The target is a regulatory domain protein from Caldicellulosiruptor.

Target sequence: MKKIELLKQDMDKVIKEIFMIAIDILGGPKKLVEYKRLTWLASLMEAIFVIYLHNEENKSADEIAEFLGISSQTAKTILQSKPEYAQMKLENSESSEKTHIAGGIAKIAYKKWKEENEKGSMAV

Starting antibody Fv, with each chain numbered sequentially: VH: QVQLQQPGAELVRPGASVKLSCKASGYNFDFHFINWFKQRPDQGLEWIGRIFPFESDTHYNQKFKDKAILTVDRSSSTAYMQLSSLTSEDSAVYYCTRNSSPISPFDPFDYWGQGTSVTVSS VL: DVVMTQTPLSLPVSLGDQASISCRSSQTLLDNNGINYLHWYLQKPGQSPKLLIYKASNRASGVPDRFSGSGSGTDFTLKISRVEAEDLGVYFCSQSFTLTPTFGGGTKLEIK

A model of the two together, with the target as the first chain:
């Protein structure tokens, strides 16, 4: 019971850290307010969770979908996205493109987080 | 203050190579594309290519793919362009510049280096 | 590549005049969401280009309100309501609609 709660708290902390990196990638808080279209935040959080569970917890797309309460196709789309999709036009993107773009941004943010986490482990 | 610093001039001989530098400061170097442009005195600006520093992902104008190589050193926030097999046609001012928004190659170029004047002479 | 055509190539003015520069693209620069990927730069003698107007009509930081941009699709205009000495130089339009950005040939704004 207590171990499960600590693991949940650790995961939430890590997801928040990756999310803040993704916020910086999107240009920081001021840029997000200026865009008026903040739907990226919800999609981005979802994509970060999917990427984290796959890479750090070794979950399949179907296991991730069940865990998060999302469709298996959404999880698969995020896992199949490429960082290059983050280079698509961000402003006013159509809904069908947002999952690929969010997946691309999330993969870049996750990779940056891994770099920082490795440096932190070495700095002891 | 966002700044891109380039050396002022390079004098090189035909057939040689030169490596131009562009040192960035005042922003997160990892996540803005660095673009390179060629400008000759009586001609407009020609796009050579861009690099995304975090991934070292490069995109080249087909005209320059056998002429230019773009690299970065993320630890020093410095972008490089190597020009090879230099001829008189390569004598120009070369600029580095960044796209204004992170990760987007579709935004304008808001900060420019001062330019490096490359002169190829025998 | 998207061809950017500027007119005139040279624009002699007196200080205080209104100036107008035209830019035409070989394809539309308007995306499905109403954004025009057309930008204006000024290159003063001996200097690098400096962003003036982005996305057709937005002034960059520090740009005086005597500069205005207008147009959409394939036809764009830069206007200077009252030319000052610091405005002299070469004006470029540029597109970032495609992955290969291109610039117009420039318009030299100079004193009569």
């Amino acid at each position: 019971m207590k171990k499960i709660e600590l693991l949940k708290q650790d995961m939430d902390k890590v997801i928040k850290e990756i999310f803040m990196i993704a916020i910086d990638i999107l240009g920081g808080p001021k840029k997000l307010v200026e865009y008026k279209r903040l739907t990226w935040l919800a999609s981005l959080m979802e994509a970060i969770f999917v990427i984290y569970l796959h890479n750090e917890e070794n979950k399949s797309a179907d296991e991730i979908a069940e865990f998060l309460g999302i469709s298996s196709q959404t999880a698969k789309t995020i896992l199949q996205s490429k960082p290059e999709y983050a280079q698509m036009k961000l402003e006013n993107s159509e809904s069908s493109e947002k999952t690929h773009i969010a997946g691309g941004i999330a993969k870049i943010a996750y990779k940056k987080w891994k770099e920082e986490n490795e440096k932190g482990s070495m700095a002891v | 203050q966002v700044q891109l610093q380039q050396p002022g001039a390079e004098l090189v001989r035909p057939g040689a190579s030169v490596k131009l530098s562009c040192k960035a400061s005042g922003y997160n170097f990892d996540f803005h594309f660095i673009n390179w442009f060629k400008q000759r005195p009586d001609q407009g600006l020609e796009w050579i290519g861009r690099i995304f520093p975090f991934e070292s992902d490069t995109h080249y104008n087909q005209k320059f793919k056998d002429k230019a190589i773009l690299t970065v050193d993320r630890s020093s926030s410095t972008a490089y362009m190597q020009l090879s097999s230099l001829t008189s046609e390569d004598s120009a001012v070369y600029y580095c510049t960044r796209n204004s928004s992170p990760i987007s190659p579709f935004d304008p170029f808001d900060y420019w280096g001062q330019g490096t004047s490359v002169t190829v002479s025998s | 590549d998207v061809v950017m055509t500027q007119t005139p190539l040279s624009l002699p003015v007196s200080l205080g005049d209104q100036a107008s520069i035209s830019c035409r693209s070989s394809q539309t620069l308007l995306d499905n969401n109403g954004i025009n990927y057309l930008h204006w730069y000024l290159q003063k003698p001996g200097q690098s280009p400096k962003l003036l107007i982005y996305k057709a009509s937005n002034r960059a930081s520090g740009v005086p309100d005597r500069f205005s941009g207008s147009g959409s699709g394939t036809d764009f205009t830069l206007k200077i309501s009252r030319v000052e000495a610091e405005d002299l130089g070469v004006y470029f339009c540029s597109q970032s609609f495609t992955l290969t950005p291109t610039f117009g040939g420039g318009t030299k704004l100079e004193i009569k």

The structures here are models, so every effect on binding is a prediction, not a measurement.

## Mutant 1: heavy-chain P102F

The heavy-chain change P102F is expected to reduce affinity sharply. In the baseline, which for now is the starting design, P102 in CDR-H3 rests against target I25 and G27. With phenylalanine there, the complex cannot be modeled reliably. Proline is compact and restricts the backbone, so the larger ring may crowd the target, or the loop may lose a useful bend.

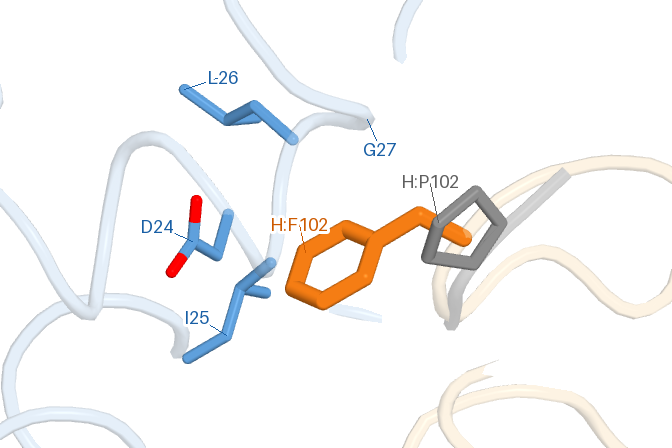
Heavy-chain P102F is overlaid on the earlier pose near target I25 and G27, with the old side chain gray, the new one orange and target residues blue. These views use one predicted model apiece and draw its polar contacts as dashes; the text goes by what most predictions agree on, which may be fewer bonds.

## Mutant 2: heavy-chain F31Q and light-chain N33T

For heavy-chain F31Q with light-chain N33T, the predicted effect is strongly negative. Heavy-chain F31 in CDR-H1 lies against target I25, I108 and K112, a largely nonpolar setting that may suit glutamine poorly. Light-chain N33 in CDR-L1 touches target N92 and hydrogen-bonds to its backbone, which the shorter threonine might not reach. The mutant has no dependable pose, and either change could be responsible.

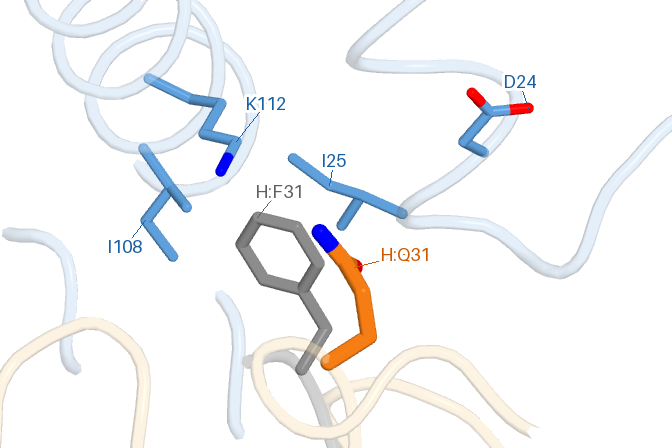
Heavy-chain F31Q is placed on the earlier pose beside target I25, I108 and K112.

## Mutant 3: heavy-chain D30I and light-chain N33D

Combining heavy-chain D30I with light-chain N33D gives a mutant far inferior by the score. Isoleucine cannot keep the salt bridge between heavy-chain D30 in CDR-H1 and target K112. At light-chain 33, aspartate resembles asparagine in shape, but it lacks the amide hydrogen-bond donor and brings negative charge near target E91. Both are plausible costs, although no convincing pose emerges and their effects cannot be separated.

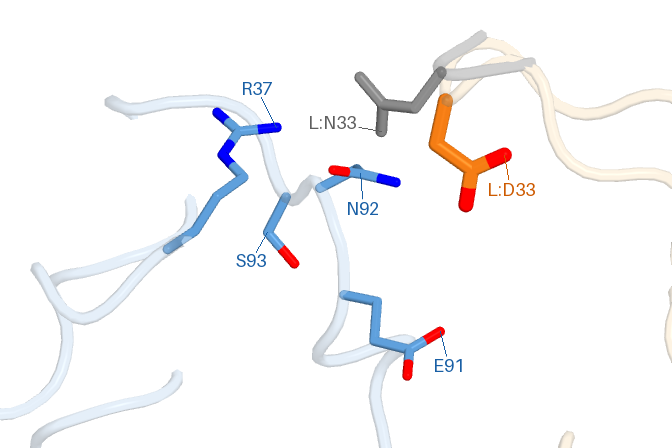
Light-chain N33D is superimposed on the earlier pose near target R37, E91, N92 and S93.

## Mutant 4: heavy-chain F106K

Heavy-chain F106K is expected to leave affinity essentially unchanged. F106 in CDR-H3 lies against target M88 and K89, whereas lysine only grazes M88. Meanwhile, light-chain L99 gains contact with M88. Either that contact compensates or the ring contributes little to begin with. The baseline keeps F106.

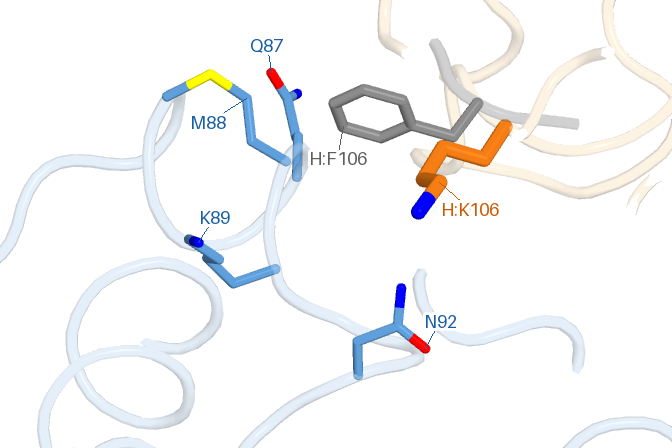
Heavy-chain F106K is shown with target Q87, M88, K89 and N92.

## Mutant 5: heavy-chain F31V and I103M

The heavy-chain pair F31V and I103M has a large negative predicted effect. Both original residues touch target I25, and I103 in CDR-H3 also reaches target L90 and I105. The replacements remain hydrophobic, but valine is much smaller than phenylalanine, and methionine is more flexible than branched isoleucine. Shape may therefore matter at this patch, though the uncertain pose leaves the cause open.

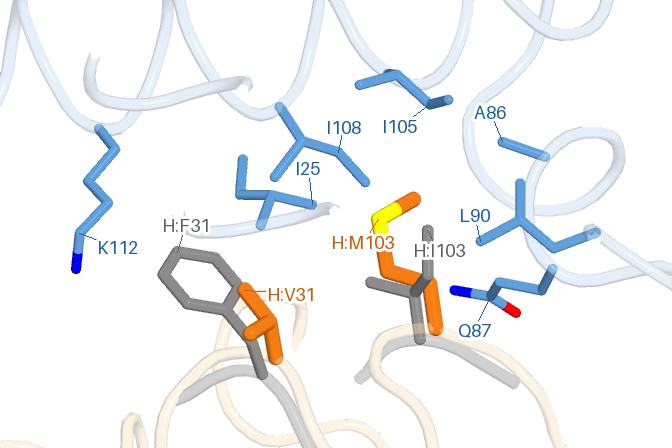
Heavy-chain I103M and F31V appear among target I25, L90, I105, I108 and K112.

## Mutant 6: heavy-chain F33L

Heavy-chain F33L is expected to enhance affinity. F33 in CDR-H1 presses against target Q87, which leucine only brushes. The gains appear elsewhere: heavy-chain F52 meets target I108, heavy-chain D107 forms a salt bridge with target R37, and light-chain D31 contacts target N92.

Removing the ring may let the surrounding loops settle more favorably, so a residue can help even as its own contact diminishes. F33L is carried into the new baseline.

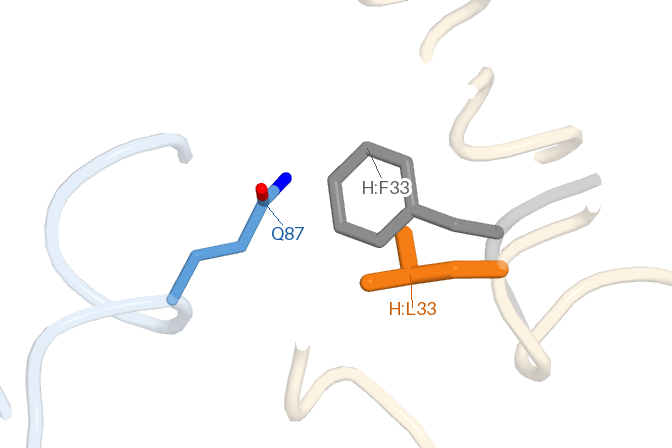
Heavy-chain F33L is shown next to target Q87.

## Mutant 7: heavy-chain F31I and F106L

With heavy-chain F31I and F106L added, the design is superior by the score. Heavy-chain I31 retains the contact with target I25 but gives up I108 and K112. Heavy-chain L106 lies against target K89 and E91 instead of M88 and K89.

The pose also shifts. Heavy-chain L33 and R50 now touch target A86, and R50 hydrogen-bonds to its backbone. An approach between like charges, heavy-chain R74 and target K112, disappears. So do the contacts of heavy-chain I103 with target A86 and of light-chain D31 with target N92. The smaller side chains may permit a better overall fit, but this mutant alone cannot apportion the credit. Both changes join F33L in the baseline.

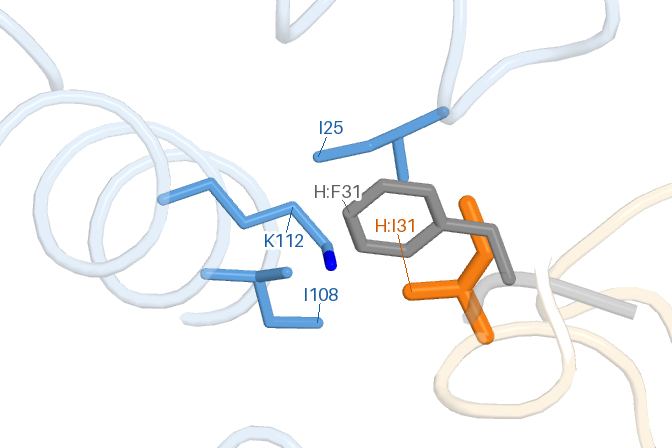
Heavy-chain F31I is drawn with target I25, I108 and K112.

## Mutant 8: heavy-chain L106F

The heavy-chain reversion L106F is expected to reduce affinity greatly. The ring returns to target M88 and K89, and heavy-chain I103 regains target A86. New hydrogen bonds link light-chain N33 to the backbone of target E91, and the backbone of light-chain F97 to target K89. However, heavy-chain L33 and R50 lose their hold on A86.

This comparison isolates position 106: alongside heavy-chain I31 and L33, leucine is clearly preferred, perhaps because it allows R50 to reach A86. Simply removing the ring may not suffice, since lysine was neutral in the starting design. L106 stays.

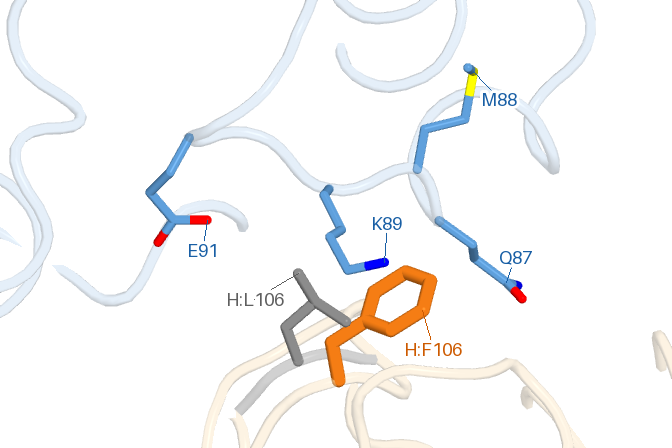
Heavy-chain L106F is shown beside target Q87, M88, K89 and E91.

## Mutant 9: heavy-chain F52W and light-chain Y54I

Heavy-chain F52W together with light-chain Y54I is markedly inferior by the score. Heavy-chain F52 in CDR-H2 fits against target P83, Y85 and I108, where tryptophan may be too bulky. Light-chain Y54, a framework residue, makes a hydrogen bond to target E34 that an isoleucine side chain cannot. No reliable pose is available to distinguish these explanations.

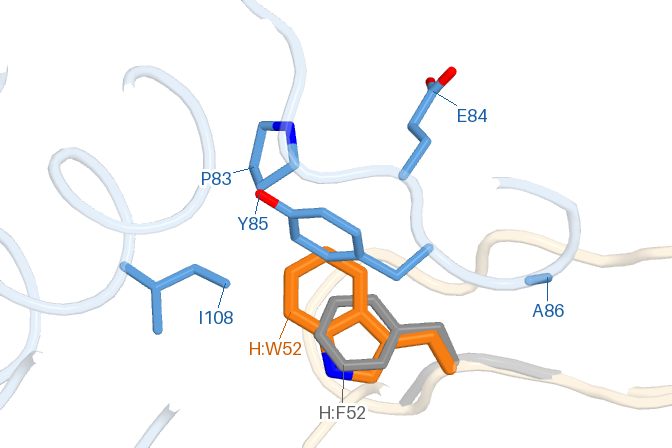
Heavy-chain F52W is overlaid on the earlier pose near target P83, Y85, A86 and I108.

## Mutant 10: light-chain N32T

The predicted effect of light-chain N32T is strongly negative. N32 in CDR-L1 rests against target N92, and threonine forms a hydrogen bond to that residue. Light-chain N33 also gains one to the backbone of target E91. Yet heavy-chain L33 and R50 again lose target A86, including the backbone hydrogen bond. Local gains in the light chain seem to come at the expense of the heavy chain's fit, and N32 is retained.

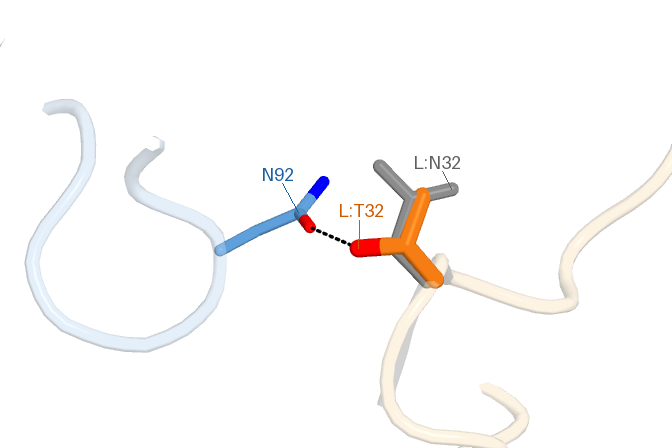
Light-chain N32T is shown by target N92, with the old binder laid onto the new pose.

## Mutant 11: heavy-chain F52Y and H59T

Changing heavy-chain F52Y and H59T together is expected to reduce affinity substantially. Tyrosine adds a hydroxyl where F52 meets target P83, Y85 and I108, and that group may lack room or a partner. Threonine shortens CDR-H2 residue H59, which reaches target A86 and Q87. The binding arrangement becomes uncertain, so neither explanation is established.

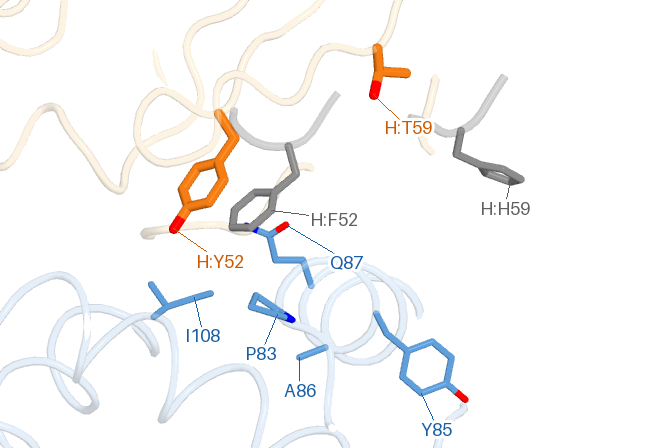
Heavy-chain F52Y and H59T appear with target P83, Y85, A86, Q87 and I108.

## Mutant 12: heavy-chain F52W and H59P

Heavy-chain F52W paired with H59P is far inferior by the score, and it too lacks a trustworthy pose. Proline removes the ring that contacts target A86 and Q87 and may distort the antibody backbone. Every mutant that enlarges F52 fares badly, which suggests limited space there, but each carries a second change that could explain the loss.

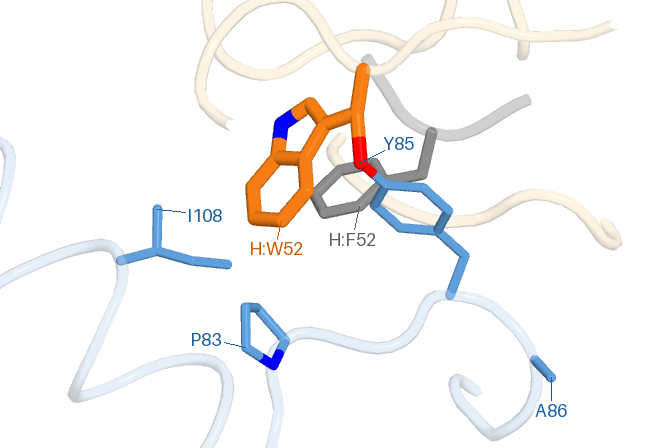
Heavy-chain F52W is drawn among target P83, Y85, A86 and I108.

## Mutant 13: light-chain I35K

Light-chain I35K has a large negative predicted effect. I35 in CDR-L1 makes only glancing contact with target Y35, and lysine finds no stable partner on the target. So small a local loss hardly explains the result. Once more, heavy-chain L33 and R50 release target A86, suggesting that a peripheral residue can influence how the whole antibody sits.

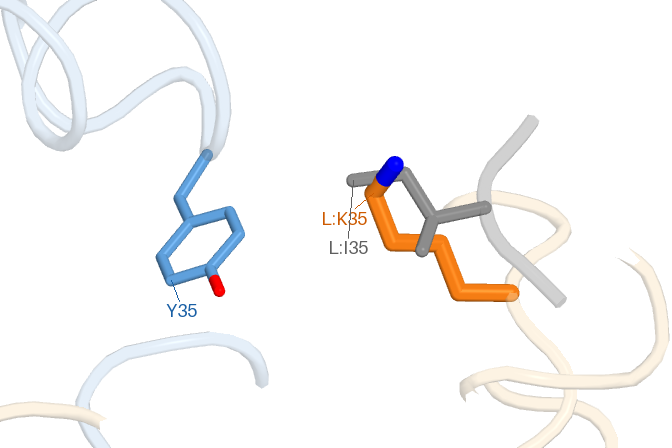
Light-chain I35K is shown near target Y35.

## Mutant 14: heavy-chain F54L

Heavy-chain F54L is expected to reduce affinity considerably. F54 in CDR-H2 lies against target I108 and K111, and with leucine the model finds no convincing pose. The broad ring may be needed to cover this helical surface. The same substitution is favorable at heavy-chain 33 and 106, so its value depends on the site.

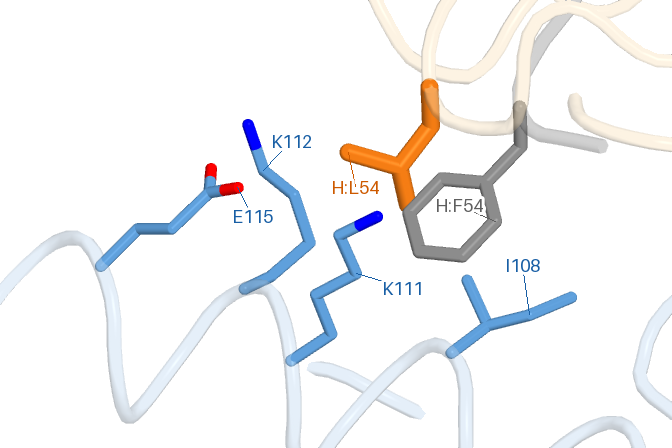
Heavy-chain F54L is shown with target I108, K111, K112 and E115.

## What the predictions favor

The best design is mutant 7, carrying heavy-chain F31I, F33L and F106L. It is far superior to the starting design by the score, and its interface is modeled with moderate confidence.

Final sequence: VH: QVQLQQPGAELVRPGASVKLSCKASGYNFDIHLINWFKQRPDQGLEWIGRIFPFESDTHYNQKFKDKAILTVDRSSSTAYMQLSSLTSEDSAVYYCTRNSSPISPLDPFDYWGQGTSVTVSS VL: DVVMTQTPLSLPVSLGDQASISCRSSQTLLDNNGINYLHWYLQKPGQSPKLLIYKASNRASGVPDRFSGSGSGTDFTLKISRVEAEDLGVYFCSQSFTLTPTFGGGTKLEIK

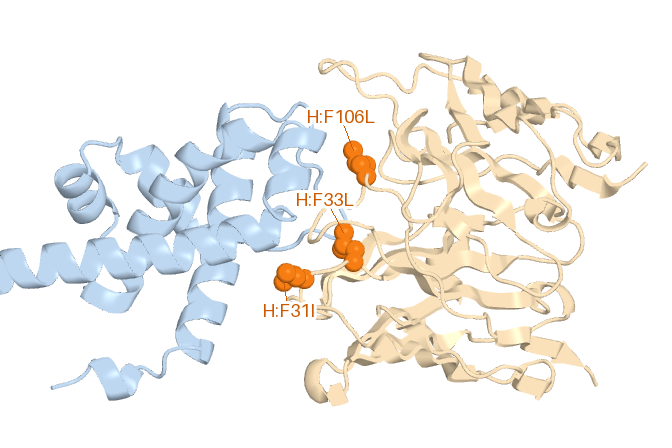
The final complex has the target in pale blue, the binder in pale orange and side chains that differ from the start as orange spheres.

The predictions favor hydrophobic coverage of target I25, I105 and I108, supplied by heavy-chain I31, F52, F54, P102 and I103. Single changes support proline at 102 and phenylalanine at 54. The evidence for F52 and I103 comes only from paired changes, and I31 has no demonstrated benefit of its own.

Along the target loop from A86 to E91, leucine is preferred to phenylalanine at heavy-chain 33 and 106. The contacts of heavy-chain L33 and R50 with target A86 appear especially valuable: they vanish in every inferior mutant of this design that still has a clear pose. Polar support comes from the salt bridges of heavy-chain D30 with target K112 and heavy-chain D107 with target R37, and from the hydrogen bond of light-chain Y54 to target E34, though none is tested alone.

The models argue against a bulky ring at heavy-chain 102, leucine at heavy-chain 54, threonine at light-chain 32 and lysine at light-chain 35. Above all, they disfavor gaining a local hydrogen bond at the cost of the fit around target A86.